Client: The target is an SCP domain-containing protein from Acalyptratae, with this sequence: MSVEQFEQEVLKAHNTYRAKHGAPSLSLSPKLNQLASEWAQYLLSINRLEHRQNSGYGENIYMASGGNLEGTDAVRSWYEEIRYYNWNNPSFQGNTGHFTQLVWKSSTELGVGFAKRGNTIYVVCNYNPPGNYNNMFRENVDPPRQ

The starting minibinder is: QIILFSDQMDSMSPYAKISVIITDDDGNRYMGFVQFPKEENGLEKIITLETLDGKELKVLVKKDEKGRLSATPLN

The predicted pose of the binder on its target:
């Protein structure tokens, strides 16, 4: 699978979930793709999960080992946090931040990067504008339709 | 068996809250969370992961001396 094909599949998965929540589609940013790729390669080199500091973008990171590893598995794992989201008190929760960033209505651009070695993959997504601002969850994270 | 780790972005906390998902060969997806201090290594915790229908899996999660994560199901 090419880098471009990986990026498009991750984008498509984002936009499928976002549509369920009434969020506009994201578009890929070549600048953000480069940033995400650089960070994913760094994470692979140190073999650790660590957020980039002070980038000014939103960020979801993911690591997986074993099996056949695809970028859509990262997006699925981030989205599945929806089962913990408290719709009666929209806010940042320590266990739903990947989900809320994924469906954040005001984010418009996506960057996708990945790095593989053996049966291990690191996936990084960056978002602009960043999501997960306190006091903005009610207007940016809508419940799913149907 | 596939083991997935995801890290939550919370720059204000001294703790990393990490999603842990294990998928077994039957397609069961066990999900939960572990917290470790961001700046310490050589740590381990036993946590319980759950499927959507409430099946449980106890897992030993380690953060080794180099900060690398691993997860091992317990019997």
């Amino acid at each position: 699978m090419s880098v471009e094909q990986f990026e498009q599949e991750v984008l498509k998965a984002h936009n499928t979930y976002r549509a369920k929540h009434g969020a506009p589609s994201l578009s890929l940013s070549p600048k953000l793709n480069q940033l995400a790729s650089e960070w994913a390669q760094y994470l692979l080199s140190i073999n650790r999960l660590e957020h980039r500091q002070n980038s000014g973008y939103g960020e979801n990171i993911y690591m997986a080992s074993g099996g056949n590893l695809e970028g859509t598995d990262a997006v699925r794992s981030w989205y599945e946090e929806i089962r913990y989201y408290n719709w009666n008190n929209p806010s940042f929760q320590g266990n739903t931040g990947h989900f809320t960033q994924l469906v954040w209505k005001s984010s418009t651009e996506l960057g996708v990067g990945f790095a593989k070695r053996g049966n291990t993959i690191y996936v990084v997504c960056n978002y602009n504008p960043p999501g997960n601002y306190n006091n903005m969850f009610r207007e940016n994270v809508d419940p799913p339709r149907q | 068996q596939i083991i997935l780790f995801s890290d939550q972005m919370d720059s204000m906390s001294p703790y990393a809250k990490i999603s842990v998902i294990i998928t077994d060969d039957d397609g069961n997806r066990y999900m939960g969370f572990v917290q470790f201090p961001k700046e310490e290594n050589g740590l381990e915790k036993i946590i319980t992961l759950e499927t959507l229908d409430g099946k449980e899996l106890k897992v030993l999660v380690k953060k080794d001396e180099k900060g690398r994560l691993s997860a091992t199901p317990l019997n």

Consultant: Every structure and every statement about binding here comes from computation, with nothing measured.

Client: What happens with M9L, K17N and L52E together?

Consultant: Computed binding goes up, and this candidate becomes the baseline. In a binder loop, Leu9 keeps methionine's backbone hydrogen bond to target His51 but loses contact with Glu59. Asn17, on the binder's second strand, still touches target Gly94 but leaves Asn95, while binder Glu52 only grazes target Arg83, where leucine rested. Elsewhere, binder Ser6 gains a hydrogen bond to target Trp78. No single substitution can take the credit.

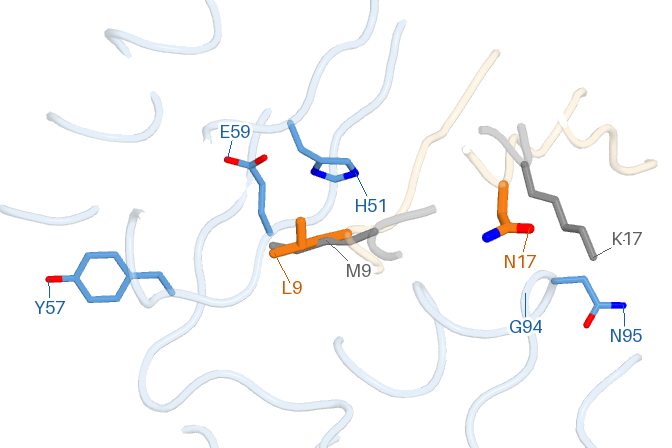
M9L and K17N near target His51, Glu59, Gly94 and Asn95, with old side chains gray, new ones orange and target residues blue. Dashes in these pictures mark polar contacts in a single prediction; the text follows the consensus of the predictions, so the two can differ.

Client: How about M31Q, G67E and R68N?

Consultant: Computed binding goes down sharply. Met31, on the binder's third strand, lies against target Glu80, Glu81 and Tyr84; glutamine offers only a hydrogen bond to Glu80. On the sixth strand, Glu67 gains a salt bridge to target Arg48, and Asn68 still meets target Asn47. Binder Ser6 and Asp7 also lose contacts, so the new polar bonds may not cover the combined losses.

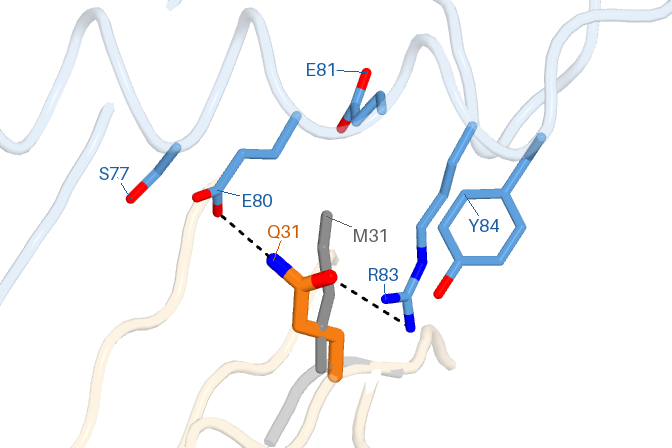
M31Q beside target Glu80, Glu81, Arg83 and Tyr84.

Client: And K66D alone?

Consultant: Computed binding holds steady, so the baseline stays. This binder loop residue hydrogen-bonds to target Arg48 through its backbone before and after, which probably explains why reversing the side chain's charge matters so little.

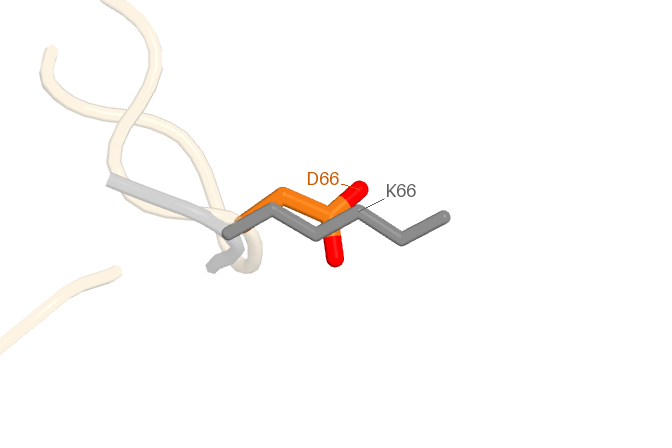
K66D, with no target residue close enough to draw.

Client: What does Q8N do?

Consultant: It leaves computed binding about the same, and we keep glutamine. Binder Gln8, just past the first strand, nestles against target Gly97 and His98, with a backbone hydrogen bond to His51. Asparagine gives up that bond but adds others to target Glu81, Gly94 and Gly97. Either amide seems to suit this polar spot.

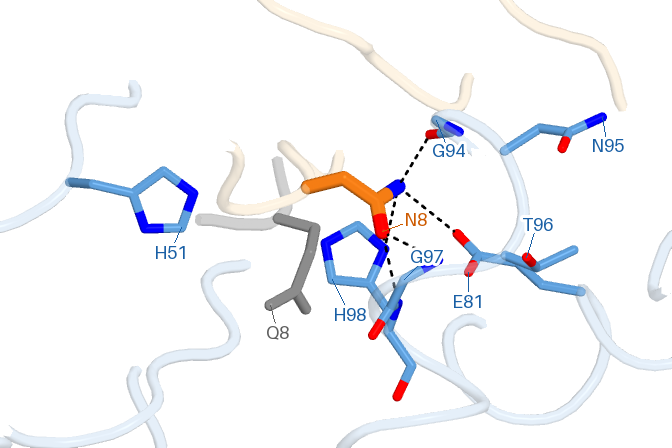
Q8N among target His51, Glu81, Gly94, Gly97 and His98.

Client: What about I2S, D7L and R29Y?

Consultant: With those, computed binding goes down. On the binder's first strand, Ser2 trades packing against target Gly67 for a hydrogen bond to its backbone, and Leu7 keeps aspartate's backbone bonds to target His51 and His98. On the third strand, Tyr29 still touches target Arg76 and Glu80, but arginine's salt bridge to Glu80 is gone. That loss is a plausible cause, though it isn't isolated.

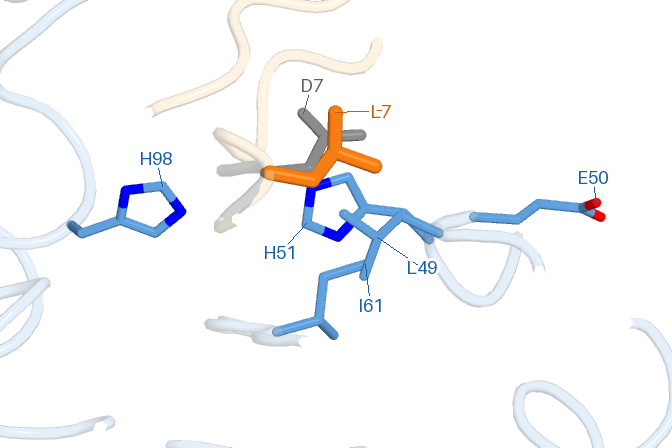
D7L beside target Leu49, Glu50, His51, Ile61 and His98.

Client: Take L4P, F5V and F33H.

Consultant: Computed binding goes down a long way, with no reliable placement of the binder. In the baseline, binder Leu4 rests against target Tyr62 and Ala64, Phe5 pairs backbones with target Met63, and Phe33 covers target Tyr84 and Asn95. Proline lacks a backbone NH and could disrupt the strand pairing, but two large rings disappear as well.

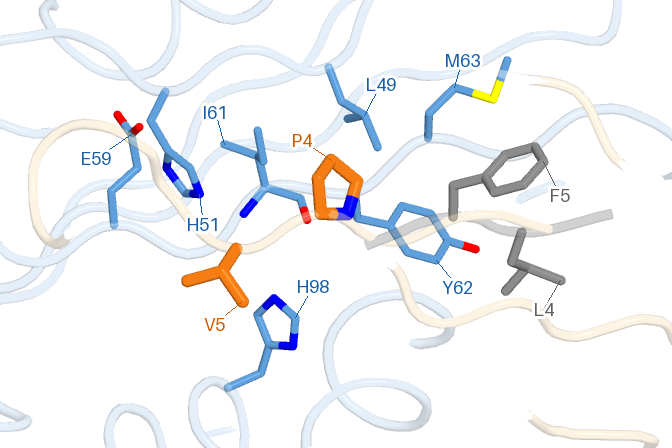
F5V and L4P laid onto the earlier pose, near target Ile61, Tyr62 and Met63.

Client: And F5E with E50Y and L69I?

Consultant: The model finds no trustworthy complex, and computed binding goes down steeply. Beforehand, binder Glu50 has a backbone hydrogen bond to target Arg83, and binder Leu69 only brushes target Leu49. Glutamate at binder position 5 would put a charge near the target's hydrophobic Leu49, Ile61 and Met63, which may be costly.

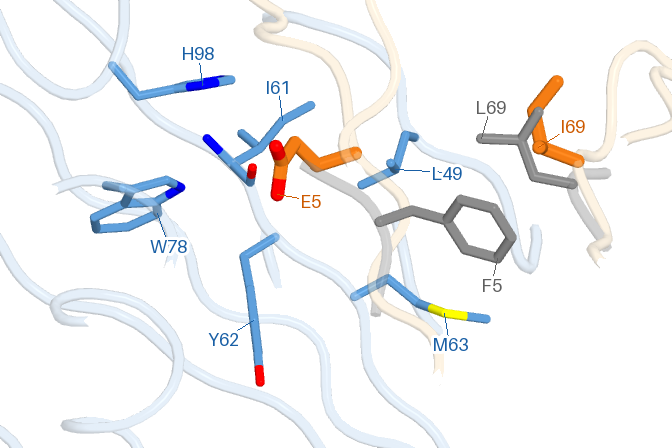
F5E and L69I laid onto the earlier pose, near target Leu49, Ile61, Met63 and Trp78.

Client: What comes of Q1W, F5N and R29K?

Consultant: A large loss: computed binding goes down, and the binder's position is again uncertain. Binder Gln1 scarcely reaches the target, and lysine keeps the positive charge that binder Arg29 presents to target Glu80. Suspicion therefore falls on Phe5, replaced in each candidate that can't be placed, though never alone.

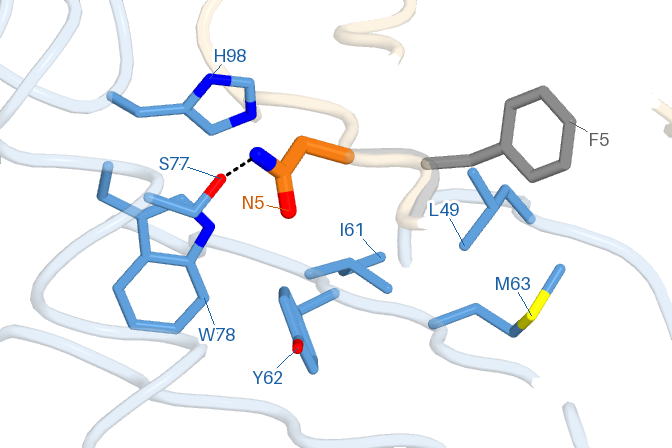
F5N near target Leu49, Ile61, Met63, Trp78 and His98.

Client: What if the only substitution is Q1L?

Consultant: Computed binding goes down. Both side chains at the binder's tip just skim target Ser65 and Gly66, so the local contacts don't explain it. Farther along, binder Gln8 loses its hydrogen bond to the backbone of target His98.

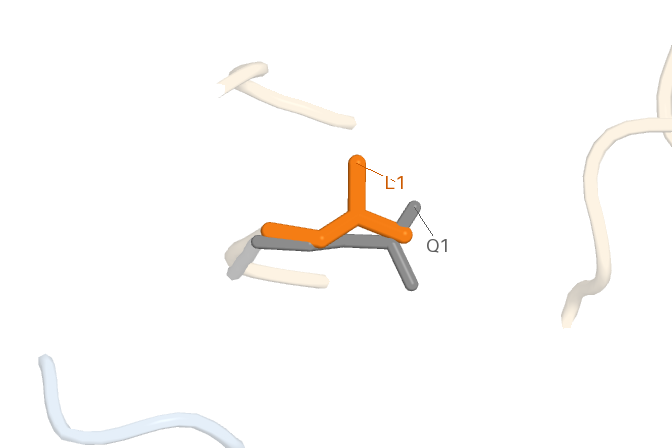
Q1L, with no target residue near enough to show.

Client: How do F5L, D10E and F33Y fare?

Consultant: Computed binding goes down for this set, and the binder shifts. Its Leu5 loses the backbone pairing with target Met63, and its Ile3 loses the pairing with Ser65. Binder Glu10 leaves target Phe92, while binder Tyr33 keeps target Asn95 but not Tyr84. Leucine may be too small to seat the strand, although the other substitutions could contribute.

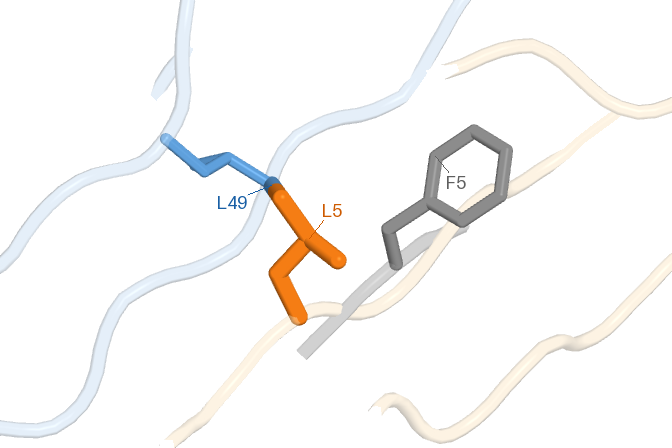
F5L near target Leu49, with the old binder laid onto the new pose.

Client: What about M31W?

Consultant: Tryptophan makes computed binding go down. It touches target Glu80, Glu81 and Tyr84, as methionine does, and adds Arg83. But binder Arg29 loses packing against Glu80, and binder Glu50 loses its bond to Arg83. The bulky ring may unsettle its neighbours along this target helix.

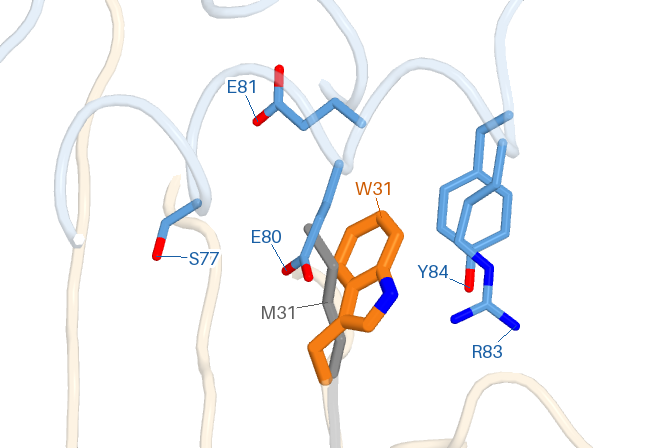
M31W beside target Glu80, Glu81, Arg83 and Tyr84.

Client: And S11E?

Consultant: Computed binding goes up, making this the baseline. Serine in this binder loop has no lasting target contact, whereas glutamate just reaches target Arg52 and Asn54. Attraction to the arginine could help, although no salt bridge appears. Binder Phe5 also settles against target Met63, and binder Arg29 gains a hydrogen bond to target Ser77, while binder Glu50 loses its bond to target Arg83.

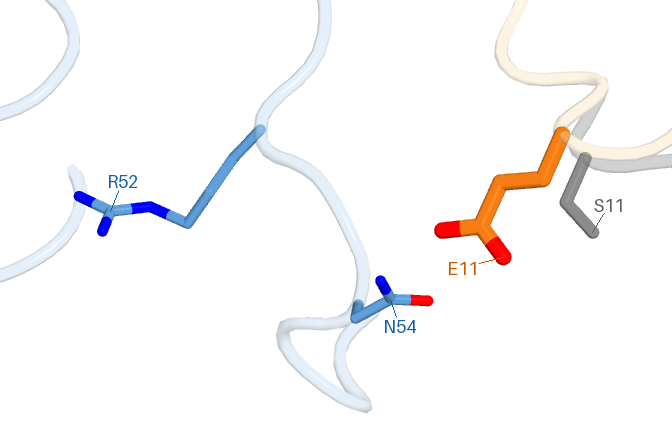
S11E near target Arg52 and Asn54.

Client: What does I2H do?

Consultant: Here computed binding goes down. Binder Ile2 lightly touches target Ser65 and Gly66; histidine presses against Gly66 and Gly67 and hydrogen-bonds to the latter's backbone. However, binder Ser6 loses its hydrogen bond to target Ile61, and binder Gln8 its bond to target Glu81. A closer fit at the strand's start may come at the expense of its other end.

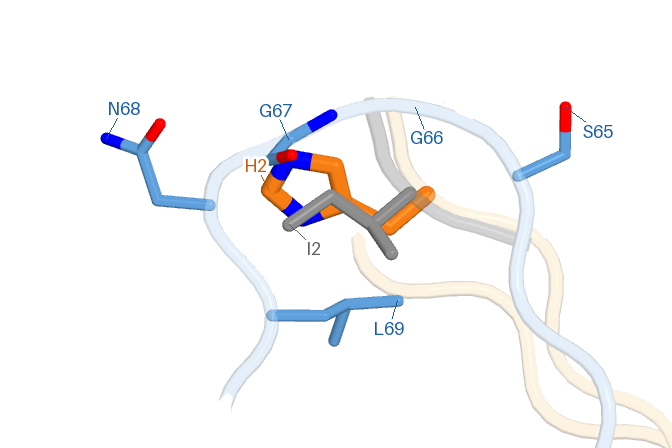
I2H beside target Ser65, Gly66, Gly67 and Leu69.

Client: How about M31Y?

Consultant: Computed binding goes down heavily. Tyrosine abandons methionine's contacts with target Glu80, Glu81 and Tyr84 and rests only against Arg83. Binder Ser6 also loses its bond to target Ile61. As with tryptophan, a large rigid ring seems to fit this helix surface poorly.

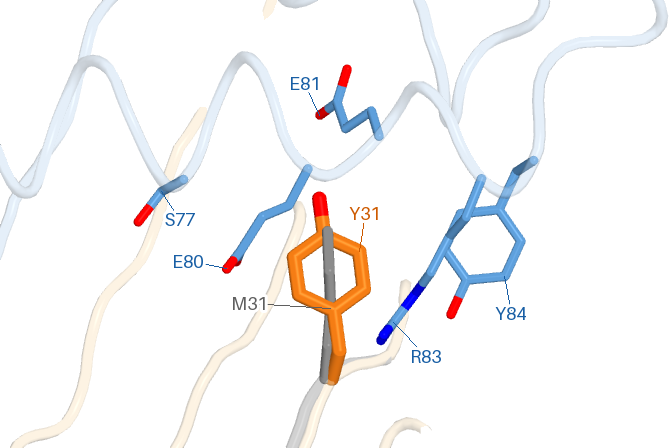
M31Y near target Glu80, Glu81, Arg83 and Tyr84.

Client: And L4E?

Consultant: With glutamate, computed binding goes up, and the substitution joins the baseline. Leucine on the binder's first strand simply lies against target Tyr62. Glutamate keeps that contact, adds a hydrogen bond to the tyrosine and reaches target Leu69. It likely suits the spot because its carbon chain can pack while its tip accepts a hydrogen bond.

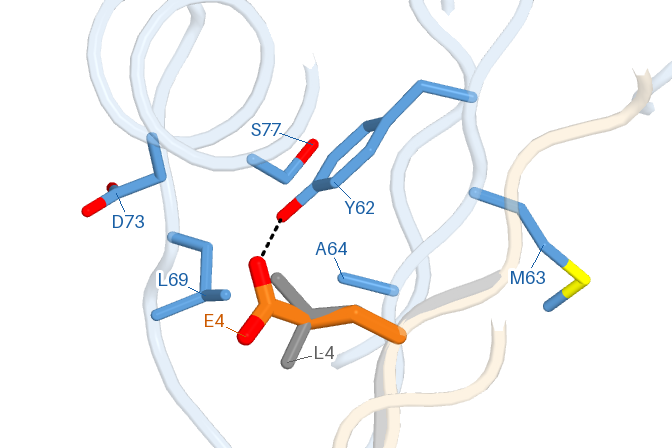
L4E beside target Tyr62, Ala64 and Leu69.

Client: What happens with M12T, E39K and K58E?

Consultant: Computed binding is essentially unchanged, and they aren't kept. Binder positions 12 and 39 lie in loops and 58 on the fifth strand, all without persistent target contact before or after. That fits the lack of effect.

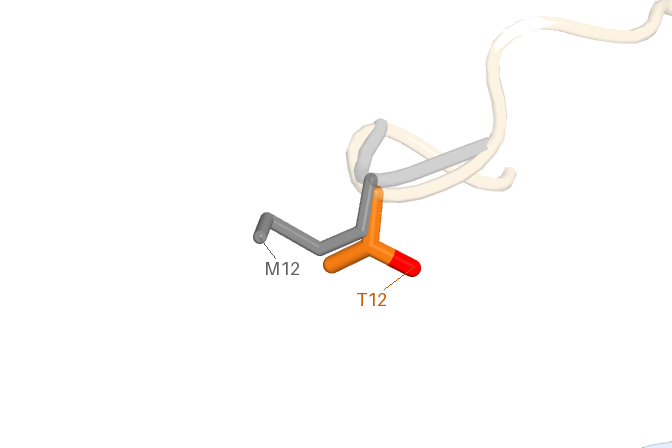
M12T, with no target residue within drawing range.

Client: What about R68S?

Consultant: Computed binding stays level, so arginine remains. On the binder's sixth strand, it leans against target Asn47, while serine hydrogen-bonds to that residue's backbone. The exchange looks even, suggesting that this position needs no positive charge.

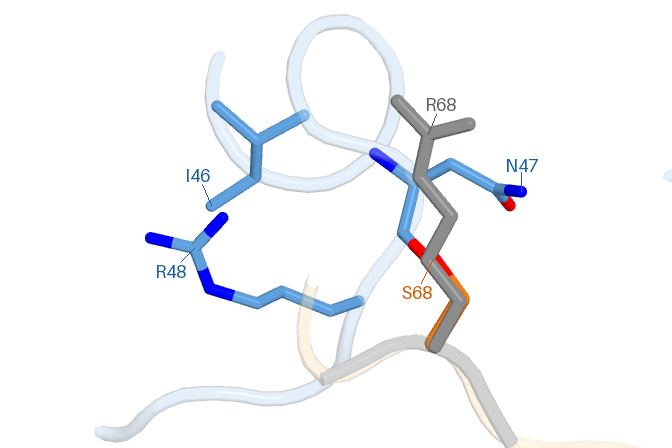
R68S near target Ile46, Asn47 and Arg48.

Client: And M31D?

Consultant: There is no real change in computed binding, and methionine stays. Aspartate gives up packing against target Glu81 and Tyr84 but forms a salt bridge with Arg83 and a hydrogen bond to Tyr84. These seem to compensate, so binder position 31 need not be hydrophobic.

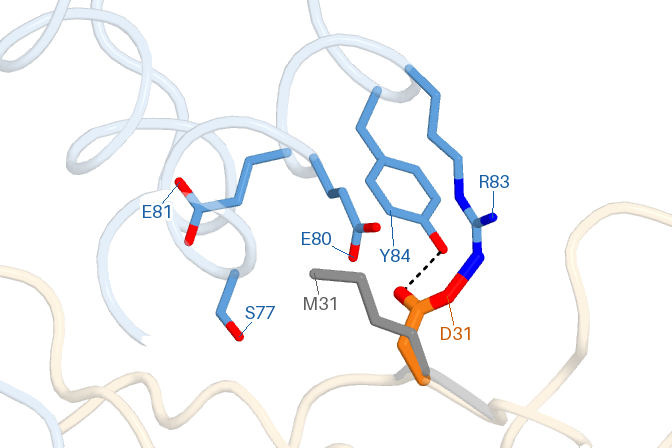
M31D beside target Glu81, Arg83 and Tyr84.

Client: How do E4N, S6I and Q8S fare?

Consultant: Together they send computed binding far down. Binder Asn4 still hydrogen-bonds to target Tyr62 but no longer reaches Leu69. Binder Ile6 adds packing but lacks serine's hydroxyl, losing the bonds to target Trp78 and the Ile61 backbone. Binder Ser8 keeps backbone bonds but loses glutamine's links to target Glu81, Gly94 and Asn95. The thinner polar network probably matters, though the blame can't be divided.

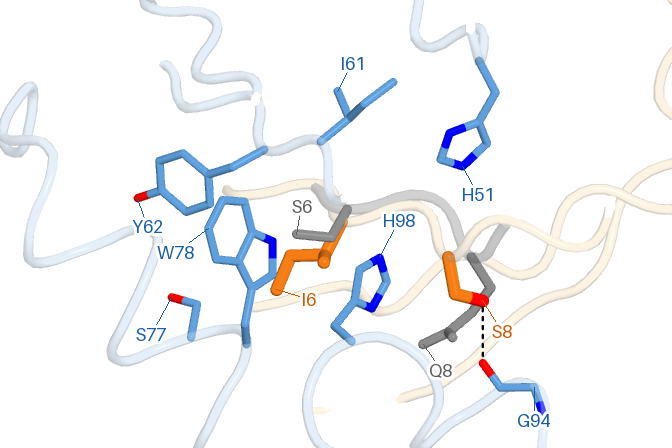
Q8S and S6I near target His51, Ile61, Trp78 and His98.

Client: Which design comes out best overall?

Consultant: The one carrying M9L, K17N, L52E, S11E and L4E. Its computed binding is far above the starting design's, and its interface is predicted with confidence. Its sequence is: QIIEFSDQLDEMSPYANISVIITDDDGNRYMGFVQFPKEENGLEKIITLETEDGKELKVLVKKDEKGRLSATPLN

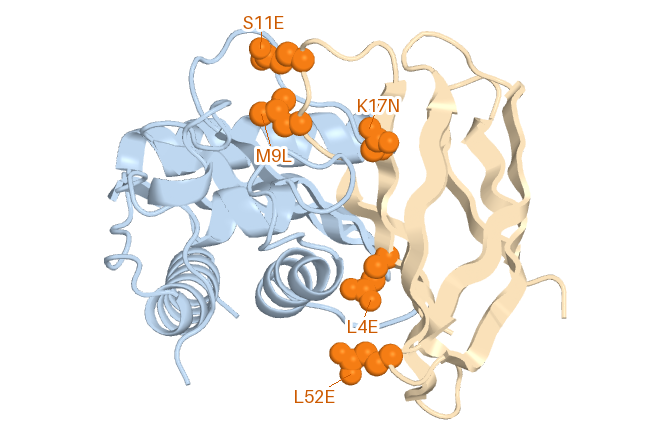
The whole final complex, with the target pale blue, the binder pale orange and side chains that differ from the start as orange spheres.

Client: So what does this target want from a binder?

Consultant: The predictions favor a first strand that pairs with the target's backbone, binder Ile3 with Ser65 and binder Phe5 with Met63. Along the binder, they favor glutamate at 4 for target Tyr62 and Leu69, and apparently phenylalanine at 5, a small hydroxyl at 6 for target Trp78, and an amide at 8 for target Glu81 and His98. The backbone at binder positions 7 to 9 holds target His51, and glutamate is favored at 11, near target Arg52.

Against the target's helix, the predictions favor methionine or aspartate at binder position 31. Binder Arg29 pairs with target Glu80 and binder Phe33 covers target Tyr84, though neither is varied alone. Binder positions 66 and 68 appear more forgiving.

The things to avoid are large aromatic rings at binder position 31, histidine at 2, leucine at 1 and probably proline within the pairing strand. Above all, added contacts tend to lower computed binding when they come with lost hydrogen bonds around binder Ser6 and Gln8.